# Fitting a nanobody to a GIY-YIG nuclease family protein

The site on this GIY-YIG nuclease family protein from Kallipyga posed a mixed chemical problem. Its helices and loops placed greasy side chains, which favor burial, beside charged ones, which are costly to take out of water without a polar partner.

Target sequence: MLNEKKTYTTYILKCSDGTYYTGYARSLEDRIRLHQEGRGAKYTRSRRPVRLAASWPFSSRSTAMKLEAAIKKCSHKEKEVLVQKKPSPKQMEEDFLKNNKSCS

Starting nanobody (VHH): QVQLVESGGGLVQPGGSLRLSCAASRSISSFFLSGWYRQAPGKERESVASHILGRMITYADSVKGRFTISRDNAKNTVYLQMNSLKPEDTAVYYCTTLERGSDYESWGQGTQVTVSS

Modelled complex:
């Protein structure tokens, strides 16, 4: 049964060393489980346990992938701001992606 | 380090309005974050309103519809218009900024807002 094909989630994990990992997934719960098992990514394998810090669901894979790439360019503190403020998926797609540099 | 100068706090009756200002020593157009936090006695500091990348605006649920954050890039100033003030809004209000690419926020010294009859 494939009734959920329209959701792609960009996420940020907080790692055991206090750093952040950014990714995207179709099933966020399954993806987090793989990270906890050391089967998610090289970066998170040695930095377990991890926890979900923020997530943004989209209907477009392209949007989720673009947001992942944009967040990966952020500094540690910039990622912390995103985790703390949790702008909406609409704000991330319409404003963050289009104005990743400056919004003056 | 960016220097921030806050103004506009004071004593006001319930239902009243105040406008806070935060003048920055550098251009605010390139900041990743500019915004307002508050801390009431005995409570943790909480986010009130923020610009992320100058355009994405977030508000605490408790202030939505009553407070408006804005900015004037020519004056390097961030504003918080506070309407329909309630006693619960009594707090020290802090301006904060994060320059793009930095790992360190800058904070103002805070301005007291007291809402009391």

All structures were computed, and each outcome was judged from a predicted interface rather than measured. Numbering ran sequentially along each chain, not by an antibody scheme.

At the start, the binder's CDR1 loop lay against target Val81 and its neighbors, CDR2 reached target Asp95 and Phe96, and CDR3 met target Lys77 and Glu78. Each variant was made from, and compared with, the best design so far, called the working design. All swaps were in the binder.

## Variant 1: p.Phe32Tyr and p.Ser102Trp

With these swaps, computed binding went down sharply. Phe32 had rested against target Glu78, Val81, Leu82 and Phe96, whereas Tyr32 met only Lys77 and Glu78 in a shifted pose. Position 102 lost its backbone hydrogen bond to target Ser75. The tyrosine hydroxyl may have suited the greasy patch poorly, though tryptophan's bulk could also have contributed.

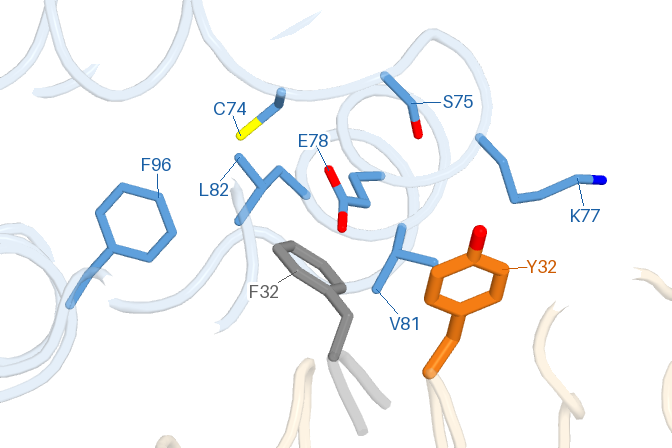
The p.Phe32Tyr swap near target Glu78, Val81, Leu82 and Phe96, with the old side chain gray, the new one orange and target residues blue. Throughout, dashed lines are the polar contacts of just the one model drawn; the text goes by what most predictions agree on, which may be fewer bonds.

## Variant 2: p.Asp103Gly and p.Glu105Ala

Removing both acids weakened the modelled interaction. Asp103 had hydrogen-bonded to the backbone of target His76 and Lys77, and Glu105 had formed a salt bridge with that lysine. Glycine and alanine kept none of these bonds, probably leaving its charge less well compensated.

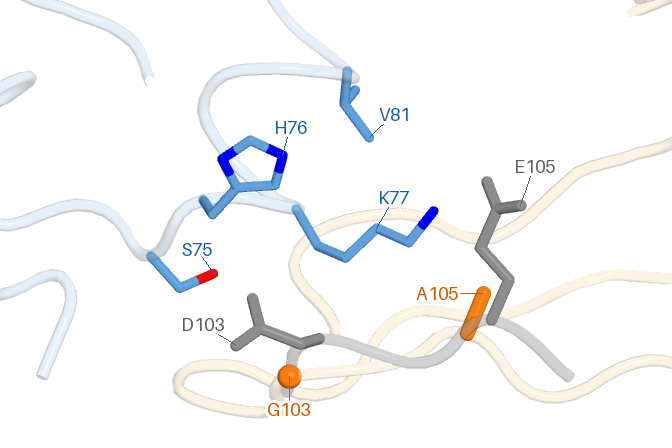
The p.Asp103Gly and p.Glu105Ala swaps beside target His76 and Lys77.

## Variant 3: p.Leu53Arg and p.Met56Ile

Predicted affinity rose with this pair, and both swaps entered the working design. Arg53 kept leucine's contact with target Phe96, gave up Asn100 and formed a salt bridge with Asp95. That aspartate also gained hydrogen bonds from the backbone of binder Gly54 and Arg55. Ile56 touched the same five target residues as methionine, so the new polar network seemed the likelier source of the gain.

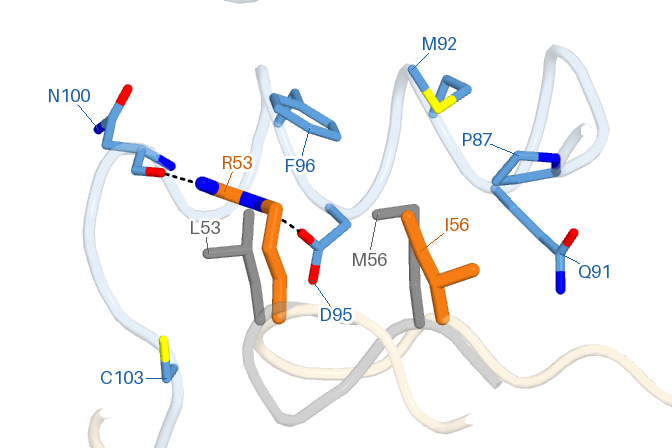
The p.Leu53Arg and p.Met56Ile swaps with target Pro87, Asp95 and Phe96.

## Variant 4: p.Arg53Tyr and p.Ile56Val

These swaps left computed binding about the same and were not kept. Tyr53 touched target Phe96 but lost the Asp95 salt bridge, and the shorter Val56 no longer reached target Met92. Hydrogen bonds also rearranged, and a new one between the backbones of binder Arg55 and target Asp95 may have offset the losses.

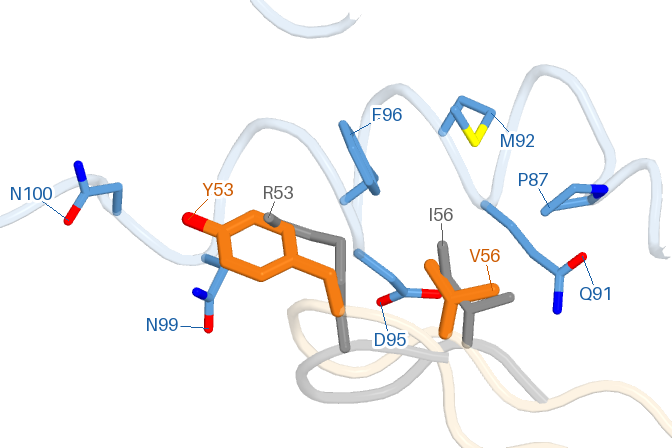
The p.Arg53Tyr and p.Ile56Val swaps near target Met92, Asp95 and Phe96.

## Variant 5: p.Leu98Trp and p.Arg100Trp

Two tryptophans made the modelled interaction much weaker. Leu98 had lain against target Lys77 and Glu78, and binder Arg100 had hydrogen-bonded to the backbone of target Lys101. The variant could not be placed reliably, so crowding by the large rings remained a conjecture.

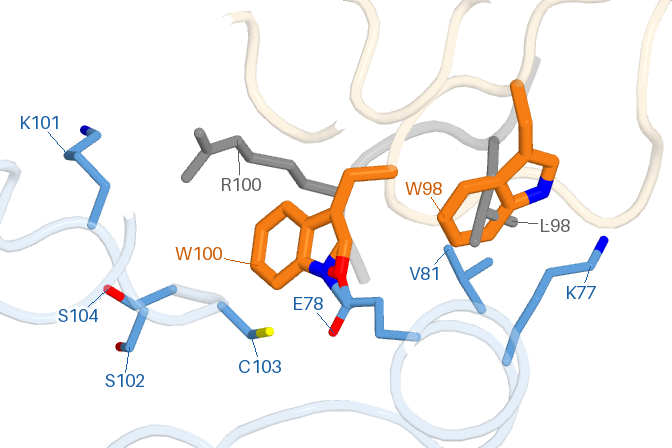
The p.Leu98Trp and p.Arg100Trp swaps with target Lys77, Glu78 and Lys101.

## Variant 6: p.Phe32Leu and p.Arg55Gln

Predicted affinity fell steeply with this pair. Of phenylalanine's four target partners, Leu32 retained only Glu78, and binder Leu33 and Ile56 lost hydrophobic contacts too. Gln55 preserved the backbone hydrogen bond to target Asp95 but no longer packed against it. Leucine, although greasy, perhaps could not replace a broad, flat ring.

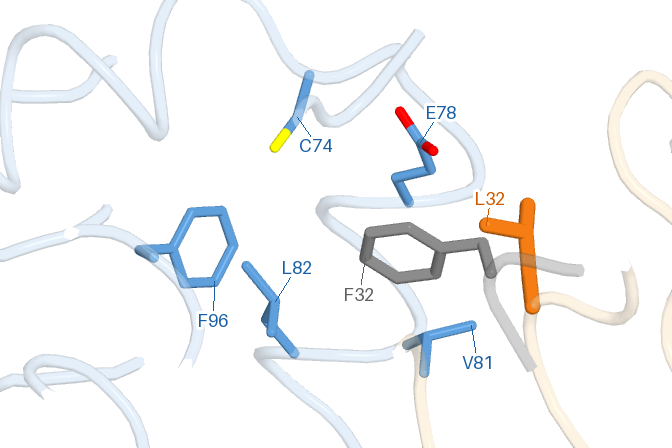
The p.Phe32Leu swap beside target Glu78, Val81, Leu82 and Phe96.

## Variant 7: p.Leu98Ile and p.Glu105Tyr

Computed binding went down after these swaps. Ile98 held target Lys77 but lost Glu78, while Tyr105 traded the salt bridge to target Lys77 for a hydrogen bond to Gln84. Isoleucine branches nearer the backbone than leucine, so altered shape, lost charge or both may have been responsible.

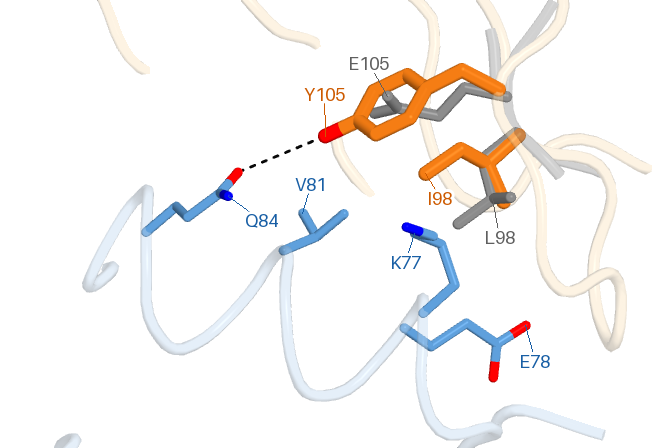
The p.Leu98Ile and p.Glu105Tyr swaps near target Lys77, Glu78 and Gln84.

## Variant 8: p.Leu33Tyr and p.Ile56Ser

The modelled interaction got far weaker with these two hydroxyl-bearing residues. Tyr33 kept leucine's contact with target Val81 and added a hydrogen bond to Lys85. Ser56 bonded to target Gln91 and Asp95 but gave up Pro87, Met92 and Phe96, and binder Arg53 lost its salt bridge. The extra hydrogen bonds apparently could not repay these losses.

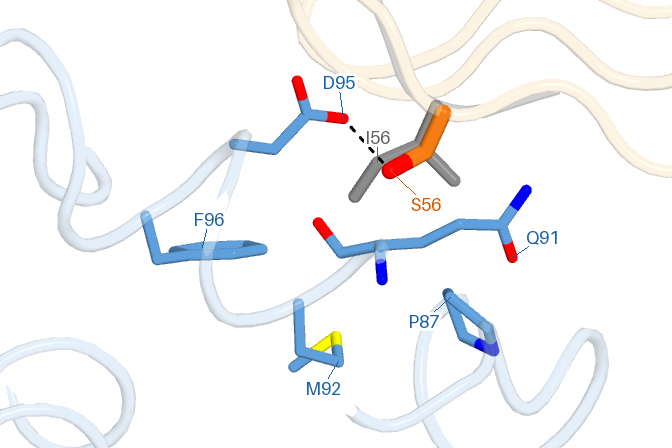
The p.Ile56Ser swap among target Pro87, Gln91, Met92, Asp95 and Phe96.

## Variant 9: p.Arg55Asn and p.Ser102Gly

With these smaller residues, computed binding went up, and both were carried forward. Asn55 kept the backbone hydrogen bond to target Asp95, but Gly102 lost serine's bond to target Ser75, and binder Asp103 and Glu105 lost polar links to target Lys77. The contacts did not explain the gain.

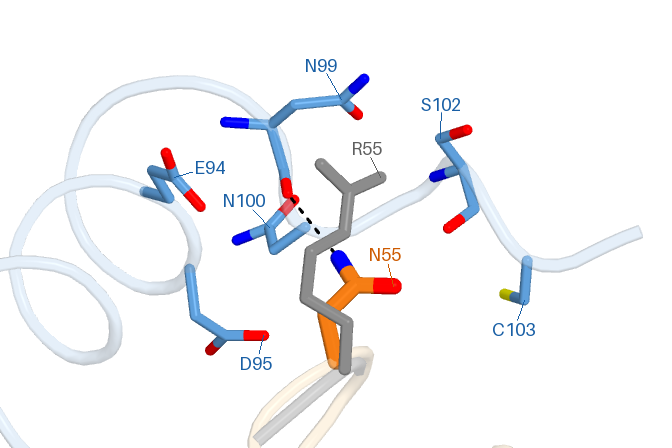
The p.Arg55Asn swap near target Glu94, Asp95 and Asn99.

## Variant 10: p.Phe32Gln and p.Ile56Pro

This pair brought a large fall in predicted affinity. Phe32 and Ile56 had both supplied broad contacts that included target Phe96, and no dependable pose emerged without them. Plausibly, glutamine was too polar, proline distorted CDR2, or both.

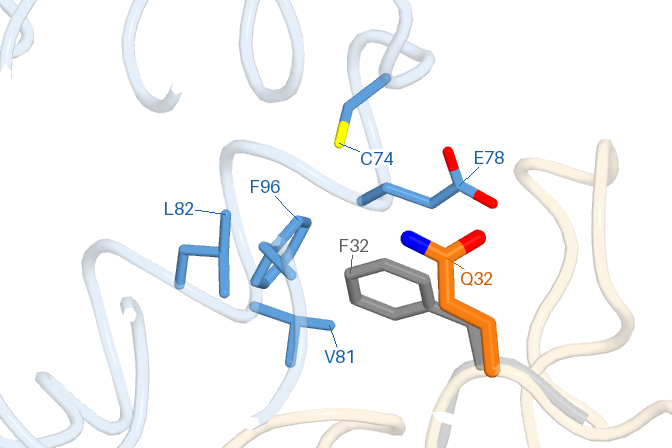
The p.Phe32Gln swap overlaid on the earlier design's pose, near target Val81, Leu82 and Phe96.

## Variant 11: p.Leu98Gln and p.Gly102Thr

These swaps greatly weakened the modelled interaction. Gln98 lost leucine's contact with target Glu78, while Thr102, like glycine, only grazed target Ser75 and Lys77. Binder Glu105 regained its salt bridge to that lysine, which suggested that the ion pair could not make up for poorer packing at position 98.

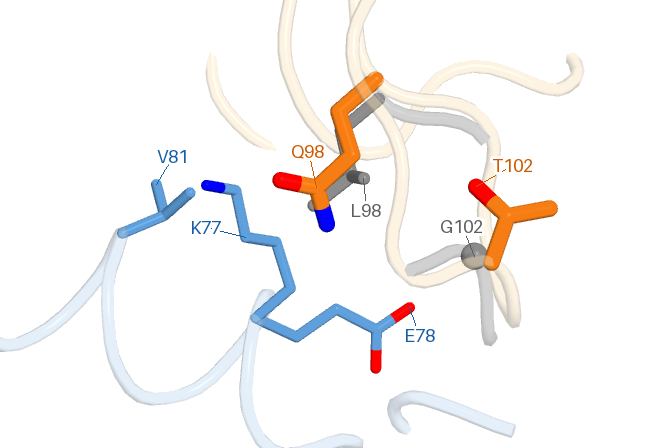
The p.Leu98Gln and p.Gly102Thr swaps beside target Lys77, Glu78 and Val81.

## Variant 12: p.Gly54Tyr and p.Arg100Tyr

Two tyrosines made the modelled interaction stronger and joined the working design. Tyr54 retained glycine's backbone hydrogen bond to target Asp95 and added packing against Asp95 and Lys101. Binder Tyr100, like the arginine before it, scarcely reached target Glu78. The added packing may have helped, but neither swap was tested alone.

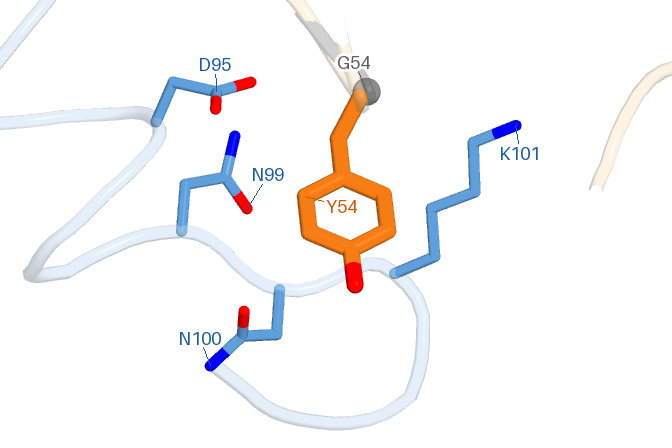
The p.Gly54Tyr swap with target Asp95 and Lys101.

## Variant 13: p.Leu33Pro and p.Leu98Phe

Replacing both leucines sent computed binding far down. Leu33 had touched target Val81, and Leu98 had touched target Lys77 and Glu78. The new pose was too uncertain to interpret, though backbone strain from proline or crowding by phenylalanine was conceivable.

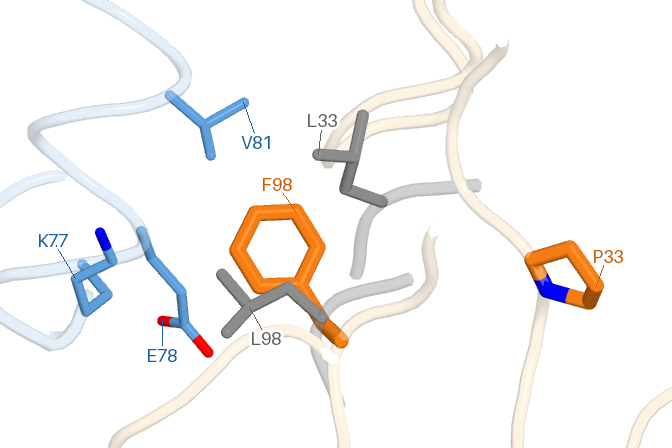
The p.Leu33Pro and p.Leu98Phe swaps overlaid on the earlier design's pose, with target Lys77, Glu78 and Val81.

## Variant 14: p.Ile52Met and p.Tyr100Arg

Predicted affinity fell sharply after these swaps. Met52 added target Leu82 and Pro87 to isoleucine's contacts with Val81 and Lys85, but binder Ile56 lost target Phe96. The restored Arg100 made only glancing contacts. The longer methionine may have disturbed neighboring packing, although losing Tyr100 could also have mattered.

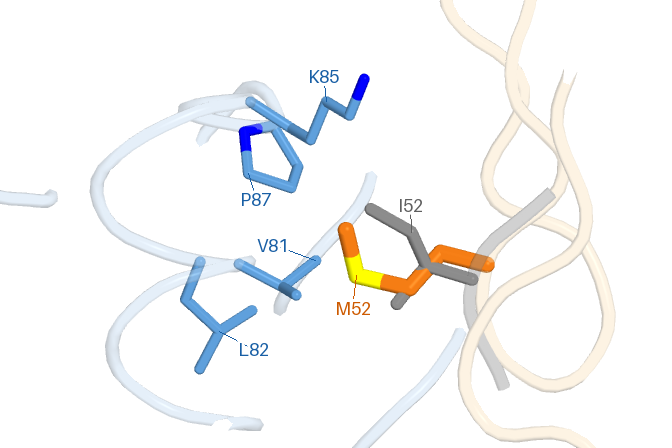
The p.Ile52Met swap among target Val81, Leu82, Lys85 and Pro87.

## Variant 15: p.Ile56Lys and p.Asp103Trp

The modelled interaction became much weaker with this pair, and no reliable pose was found. Ile56 had nestled against target Pro87, Gln91, Asp95 and Phe96, whereas Asp103 had by then only brushed target Lys77. A charge in the partly greasy spot at position 56 was a plausible cause, though tryptophan's role was unresolved.

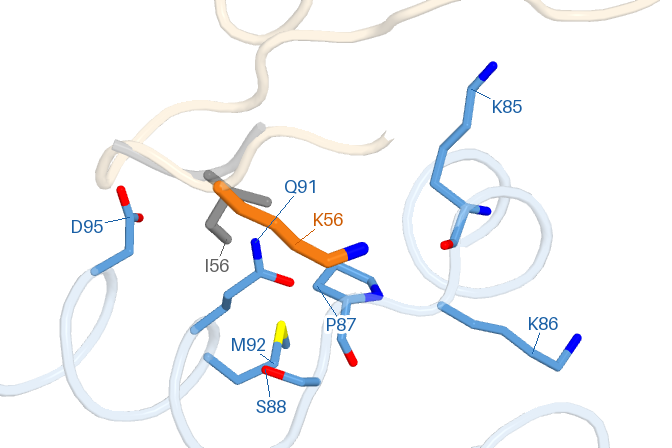
The p.Ile56Lys swap overlaid on the earlier design's pose, near target Pro87, Gln91 and Asp95.

## Variant 16: p.Tyr54Pro and p.Asn55Ser

Predicted affinity held roughly steady with these swaps, and the working design stayed as it was. Pro54 lost tyrosine's packing and its backbone hydrogen bond to target Asp95. Ser55 kept its own backbone bond to that aspartate and added one through its side chain, perhaps in compensation.

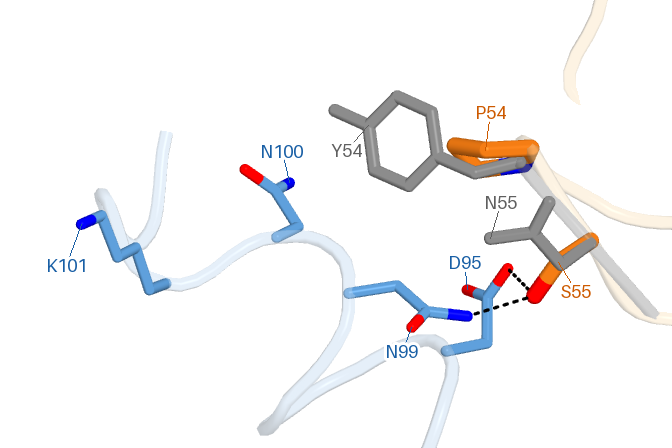
The p.Tyr54Pro and p.Asn55Ser swaps near target Asp95 and Lys101.

## The final design and what the predictions favored

The best design overall was variant 12: QVQLVESGGGLVQPGGSLRLSCAASRSISSFFLSGWYRQAPGKERESVASHIRYNIITYADSVKGRFTISRDNAKNTVYLQMNSLKPEDTAVYYCTTLEYGGDYESWGQGTQVTVSS

It carried p.Leu53Arg, p.Gly54Tyr, p.Arg55Asn, p.Met56Ile, p.Arg100Tyr and p.Ser102Gly. Its interface was modelled with confidence, and its predicted affinity stood far above that of the starting nanobody.

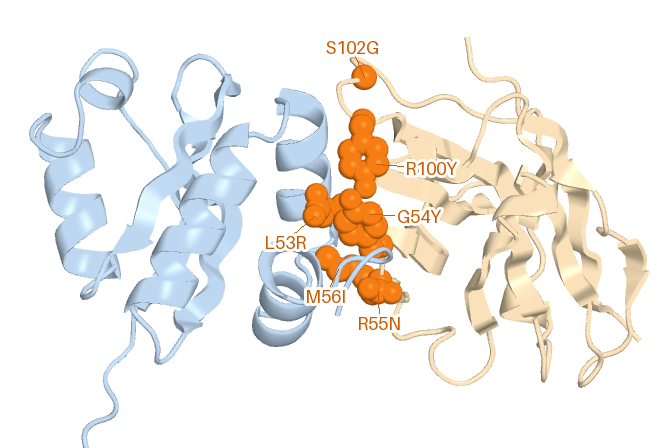
The final complex, with the target pale blue, the binder pale orange and side chains that differ from the start as orange spheres.

Because swaps came in pairs, preferences at single positions remained inferences. The predictions favored a closely fitted hydrophobic core: binder Phe32 against target Glu78, Val81 and Leu82, binder Leu33 and Ile52 against target Val81, and binder Leu98 along target Lys77 and Glu78. At position 56, facing target Pro87 and Phe96, nonpolar isoleucine, valine and methionine all appeared acceptable.

Around that core, binder Tyr37, Ser47 and Ser50 hydrogen-bonded to target Lys85, although they were never varied. Target Asp95 was held by binder Arg53 and the backbone of positions 54 and 55, a stretch that tolerated varied side chains. Binder Tyr100 and Gly102 accompanied gains despite little direct contact.

The predictions argued against polar residues or proline at position 56, against removing the acids at 103 and 105 together, and against replacing Phe32, Leu33, Ile52 or Leu98, where even other hydrophobic side chains came with weaker computed binding.